The target is a bacterial Tram-like protein. Its binding site combines helix, strand and loop residues, with hydrophobic side chains lying among charged and polar ones. A 63-residue minibinder meets this site mainly through its second helix.

Target sequence: MNQELSDILIKHGLVLKNTKFLDIHAFSKKKKLICIYGENTNKQCCLILFSFTKSKILLKESLDFEDIFQNISQTLDLNFQNYFIFHQALICSKAKEYLATKGIKNHAFM

Starting binder sequence: SFKNMSKEQLEIALKKLEKKLKRVQRERKRAKSKIRKAALTEKELMVSFYIARVEYYLDDKNQ

This is the structural model for those sequences.
């Protein structure tokens, strides 16, 4: 795993092994999204989106993120135990609450 | 780390990364095997991640 990516994840308590970048263009036309998957220290599969969008994340964006995760899981035929959104933009409270109801963790990152 | 770089250092890094991205994209289009295309796609995504990080810190320094 490259150092920049590891530093962001470690700052939020996440250490991954066997990480792979996933090309999500088959799942989404959204720009400035980077997807990785890997295994945490508890041997759980993690699916992670990095959003580099500057615009505030609204409810619609949260619905889109969930849809992307569901489509990836179905296409890969994998059950991910942990879903994360790392985002540089602010996130509105409705969007954050929605992600929480779906078991998707969100972290602002610098 | 890009965080500690000056604006000038970040601009140089961005130009190098953009050149690398174009080269990787050309190589991916030429690649004929599925295995090599997948490896080049992963490299393209990694370079794109670094470009986004450099652009973030450039925006921060232009404020």

All structures and binding outcomes here are computational estimates, and none has been measured. Each step mutates the binder and compares the variant with the parent sequence, meaning the best design so far.

## Step 1: F2K

Q: The binder's loop residue F2 only grazes target E4. Is F2K likely to hurt the interaction?

A: Yes, it is predicted to hurt, and the parent sequence stays. The variant cannot be placed reliably on the target, which so faint a contact does not explain.

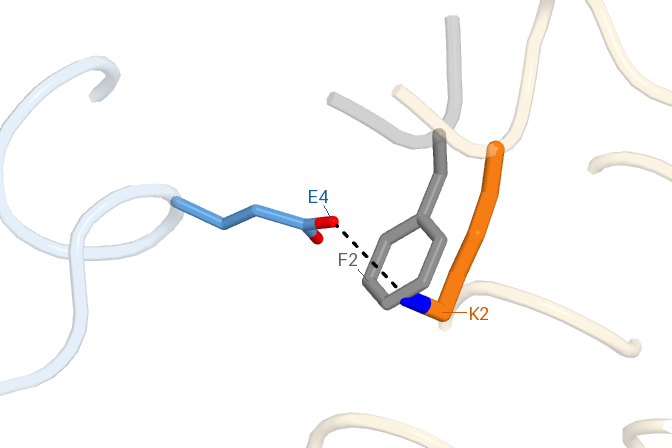
F2K beside target E4, with the old side chain gray, the new one orange and target residues blue. These views use one predicted model apiece and draw its polar contacts as dashes; the text follows the consensus of the predictions, so the two can differ.

## Step 2: R53L

Q: On helix 2, R53 touches target E4, I8, F52 and F109, forming a salt bridge with E4 and a hydrogen bond to the M110 backbone. Is the effect of R53L on affinity positive, negative or null?

A: Strongly positive in the prediction, so R53L is carried forward. Leucine rests against target I8. Binder F2 gains a backbone hydrogen bond to target E4, binder E42 bonds to the target's F21 backbone, and binder Y56 reaches target F109, while binder F49 leaves E4. A compact hydrophobic side chain may seat the helix better, outweighing the lost salt bridge.

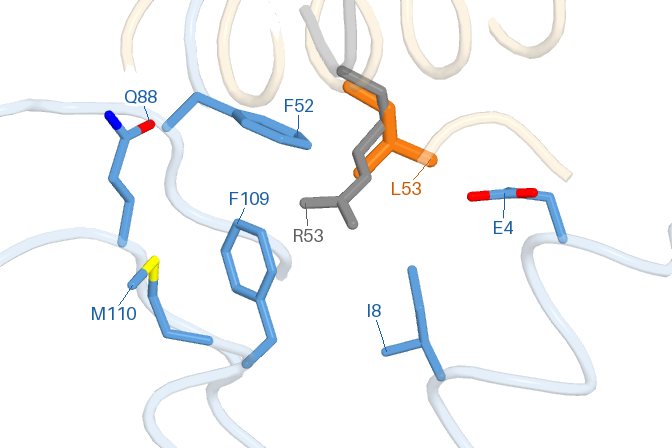
R53L among target E4, I8, F52, F109 and M110.

## Step 3: T41Y, Y50H and L53D

Q: Along helix 2, T41 touches target D23, Y50 hydrogen-bonds to target N2, and L53 meets target I8. Could T41Y, Y50H and L53D together weaken the interaction?

A: Yes, the expected weakening is large, and the set is dropped. No dependable binding arrangement emerges. Aspartate's charge beside hydrophobic I8 is a plausible cause, though no mutation is tested alone.

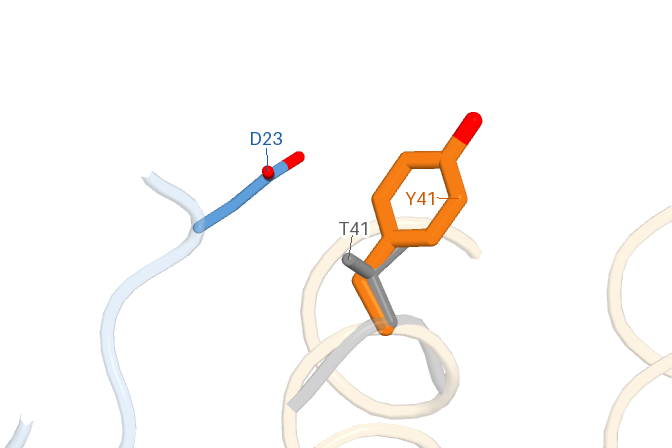
T41Y near target D23, overlaid on the parent's pose.

## Step 4: M46W

Q: M46, in helix 2, lies against target F21. Is M46W likely to hurt binding?

A: Yes, predicted binding is far worse, so methionine stays. Tryptophan reaches target N2 and L5 as well as F21, but binder E42 loses its hold on target K20 and F21, including the backbone hydrogen bond. The bulky ring probably gains its contacts at that neighbor's expense.

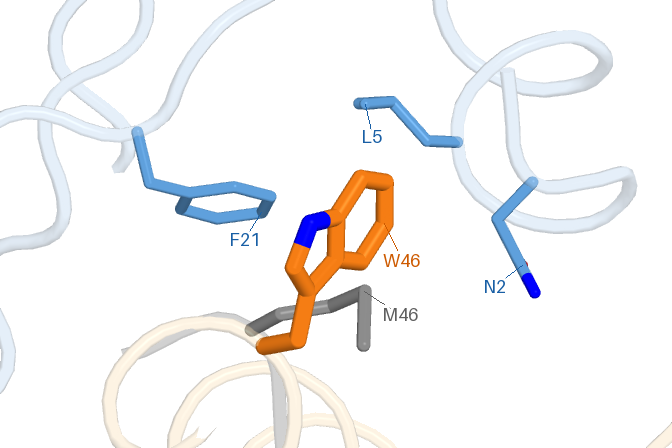
M46W with target N2, L5 and F21.

## Step 5: F49E

Q: From helix 2, F49 nestles among target L5, F21, I34, F50 and F52. Is the effect of F49E positive, negative or null?

A: The computed effect is strongly negative, and F49 stays. The variant has no trustworthy bound position. Burying a carboxylate among hydrophobic side chains would cost it its water with little in return.

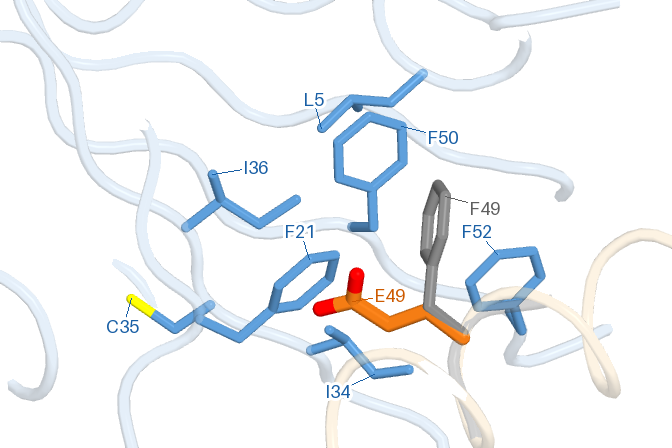
F49E overlaid on the parent's pose, amid target L5, F21, I34, F50 and F52.

## Step 6: F49M

Q: Could F49M, which offers that same hydrophobic cluster a nonpolar side chain, weaken the interaction?

A: Yes, it is predicted to weaken it greatly, and is set aside. Again the complex is uncertain. Hydrophobicity alone seems insufficient: flexible methionine may not fill the space as a flat aromatic ring does.

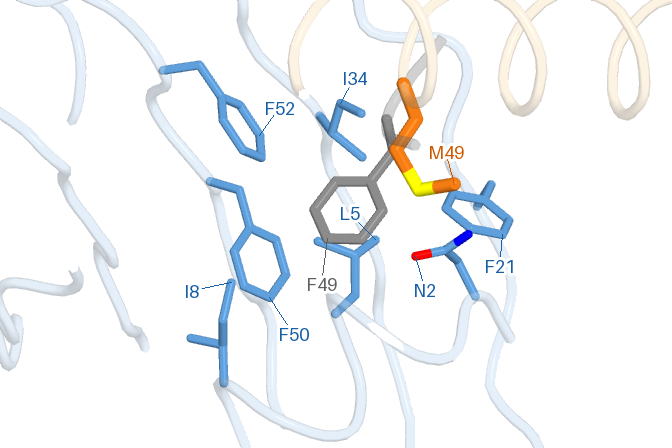
F49M with target L5, F21, I34, F50 and F52.

## Step 7: L45W, F49W and L53F

Q: On helix 2, L45 touches target F21, L22 and D23, F49 occupies the hydrophobic cluster, and L53 meets target I8. Are L45W, F49W and L53F likely to hurt?

A: Yes, modelled binding falls sharply, and none is kept. No reliable placement is found. The larger rings may overcrowd the interface, but their separate effects are unknown.

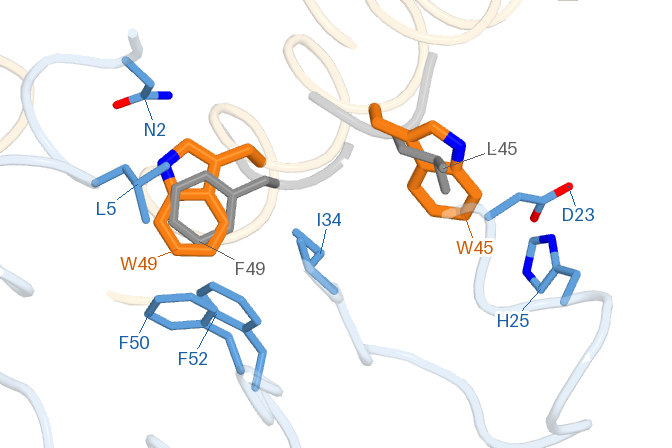
F49W and L45W near target L5, D23, H25, I34, F50 and F52.

## Step 8: E42V, Y56Q and D59W

Q: In helix 2, E42 holds target K20 and F21, Y56 touches target Q88, F109 and M110, and D59 forms a salt bridge with target K54. Is the combined effect of E42V, Y56Q and D59W positive, negative or null?

A: Strongly negative by prediction, so the parent sequence stands. How this variant would sit is unclear. Losing E42's hydrogen bond, the tyrosine ring or the salt bridge could each contribute.

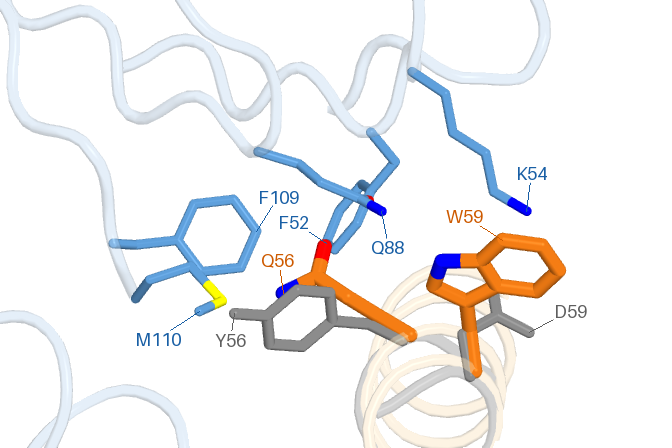
Y56Q and D59W overlaid on the parent's pose, near target K54, Q88, F109 and M110.

## Step 9: F2L

Q: Loop residue F2 now touches target E4 and hydrogen-bonds to it through the binder's backbone. Could F2L weaken the interaction?

A: Unlikely; predicted binding stays similar, and the parent sequence is retained. Leucine preserves both interactions. The ring appears dispensable, although the earlier lysine result suggests that not every side chain will do.

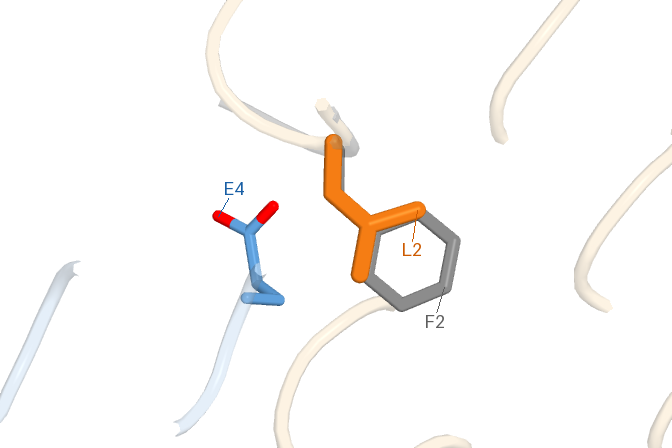
F2L beside target E4.

## Step 10: E42D, L45V and Y56P

Q: Along helix 2, E42 bonds to the target's F21 backbone, L45 covers target F21 through D23, and Y56 meets target Q88, F109 and M110. Are E42D, L45V and Y56P likely to hurt?

A: Yes, a large loss is expected, and the set is discarded. The modelling settles on no convincing complex. Shorter side chains may fall short of the target and proline may distort the helix, but these causes cannot be separated.

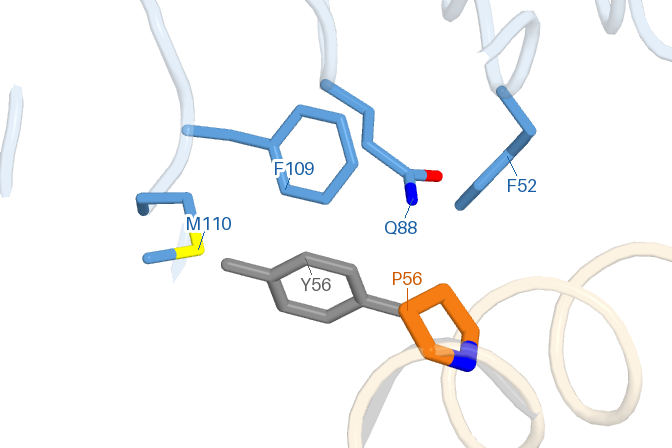
Y56P overlaid on the parent's pose, near target F52, Q88, F109 and M110.

## Step 11: A52M

Q: Binder A52, in helix 2, touches target F52. Is the effect of A52M on affinity positive, negative or null?

A: Positive, as computed, and A52M joins the parent sequence. Methionine keeps that contact and extends to target K32 and I34, while binder Y50 loses a hydrogen bond to target N2. The longer side chain probably covers nonpolar surface that alanine cannot reach.

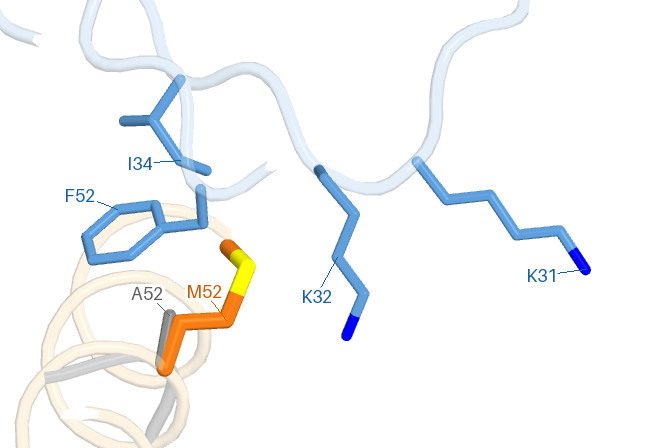
A52M with target K31, K32, I34 and F52.

## Step 12: F2Y

Q: Loop residue F2 still touches target E4 and makes its backbone hydrogen bond. Could F2Y weaken the interaction?

A: Unlikely; modelled binding is about the same, so F2 remains. Tyrosine keeps both interactions, and target E4 gains a contact with binder L53 and a hydrogen bond with binder Y57. These additions bring no evident benefit.

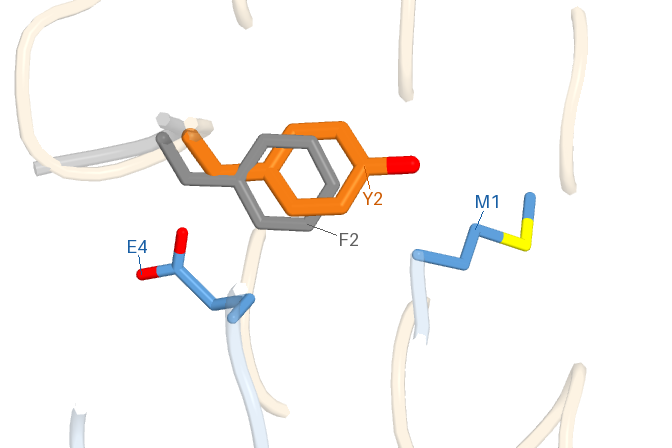
F2Y beside target M1 and E4.

## Step 13: L45M, Y50K and Y56S

Q: On helix 2, L45 touches target F21 through D23, and Y56 meets target Q88, F109 and M110. Binder Y50 touches target M1 and E4 and bonds to the backbone of M1 and N2. Are L45M, Y50K and Y56S likely to hurt?

A: No, together they are predicted to help, and all are carried forward. M45 touches target F21, D23 and H25, K50 only brushes target N2, and S56 hydrogen-bonds to target Q88 while touching M110. Binder L53 trades target I8 for E4, and binder F2 loses its backbone hydrogen bond. Methionine's reach or serine's hydroxyl may explain the gain, but neither is isolated.

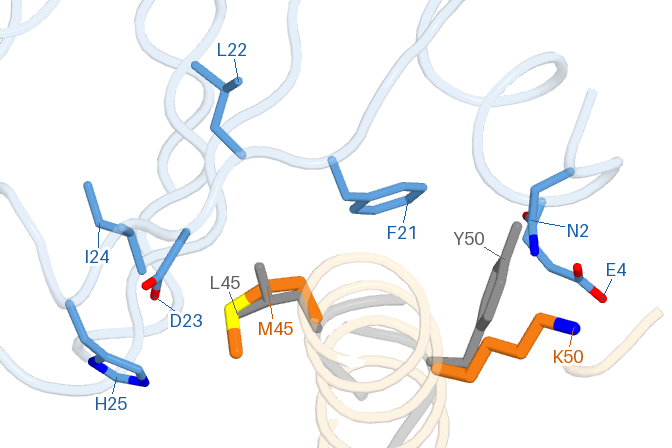
L45M and Y50K with target N2, E4, F21, D23 and H25.

## Step 14: L53P

Q: L53, in helix 2, now lies against target E4, F52 and M110. Is the effect of L53P positive, negative or null?

A: The prediction is strongly negative, and leucine stays. The variant cannot be positioned with confidence. Proline lacks the backbone NH that a helix uses, so it likely disrupts the main binding surface.

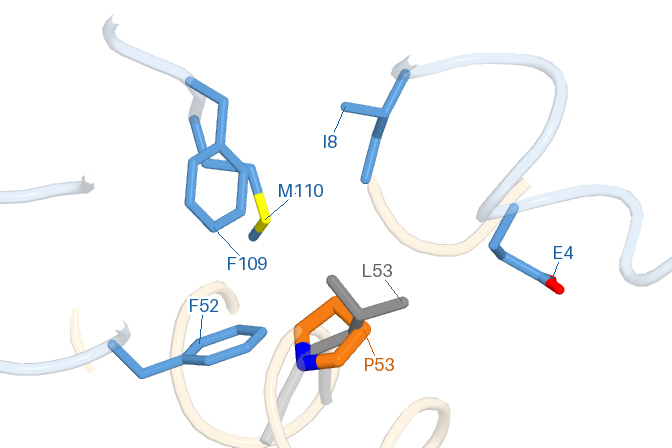
L53P overlaid on the parent's pose, near target E4, I8, F52, F109 and M110.

## Step 15: E42Y

Q: E42, in helix 2, touches target K20 and F21 and hydrogen-bonds to the latter's backbone. Could E42Y weaken the interaction?

A: Yes, weaker binding is expected, so glutamate remains. Tyrosine touches the same residues but lacks the hydrogen bond, which suggests that this bond matters.

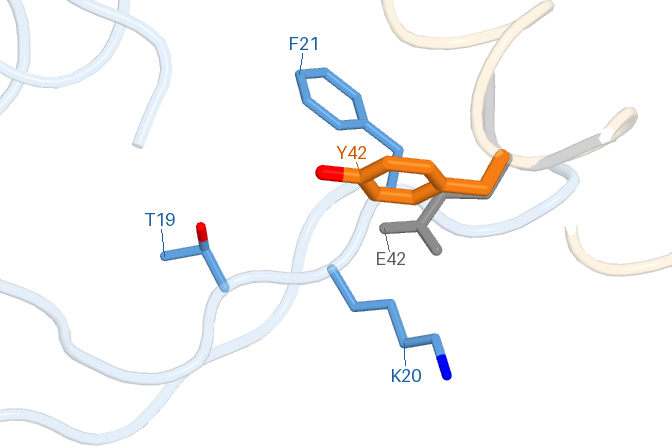
E42Y with target T19, K20 and F21.

## Step 16: F49E, E55K and Y57S

Q: Within helix 2, F49 fills the target's hydrophobic cluster, E55 skims target K32, and Y57 rests on target M110. Are F49E, E55K and Y57S likely to hurt?

A: Yes, computed binding is far worse, and the parent sequence is unchanged. No credible bound arrangement appears. F49E alone does similar damage in step 5, so it may suffice here; the other mutations' effects are unknown.

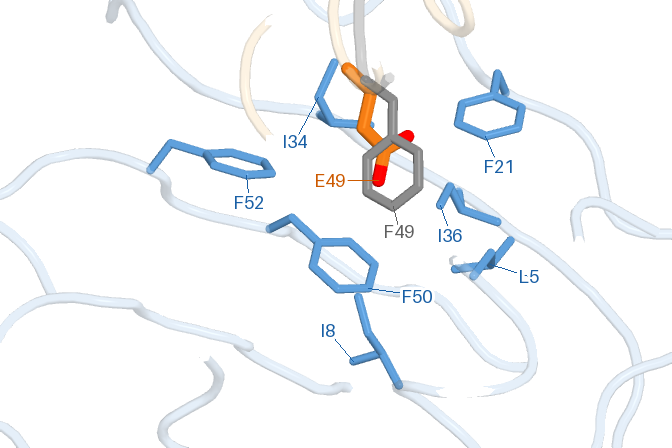
F49E overlaid on the parent's pose, among target L5, I8, F21, I34, F50 and F52.

## What the predictions favor

The best design carries L45M, Y50K, A52M, R53L and Y56S. It has a confidently modelled interface and is predicted to bind far better than the start.

Final binder sequence: SFKNMSKEQLEIALKKLEKKLKRVQRERKRAKSKIRKAALTEKEMMVSFKIMLVESYLDDKNQ

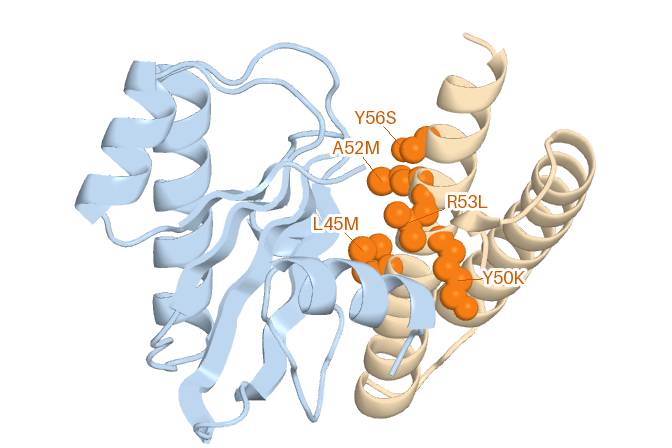
The whole final complex, with the target pale blue, the binder pale orange and side chains that differ from the start as orange spheres.

The predictions favor an intact helix that presents phenylalanine at binder position 49 to target L5, F21, I34, F50 and F52. Around it, they prefer moderately sized hydrophobic side chains on the binder: leucine at 53 and methionine at 46 and 52. Glutamate at 42 supplies a hydrogen bond to the target's F21 backbone. Binder M45, K50 and S56 are favored as a group, while position 2 accepts phenylalanine, leucine or tyrosine.

The predictions argue against glutamate or methionine at 49, arginine or proline at 53, tryptophan at 46, tyrosine at 42 and lysine at 2, and against placing larger aromatic side chains at 45, 49 and 53 together.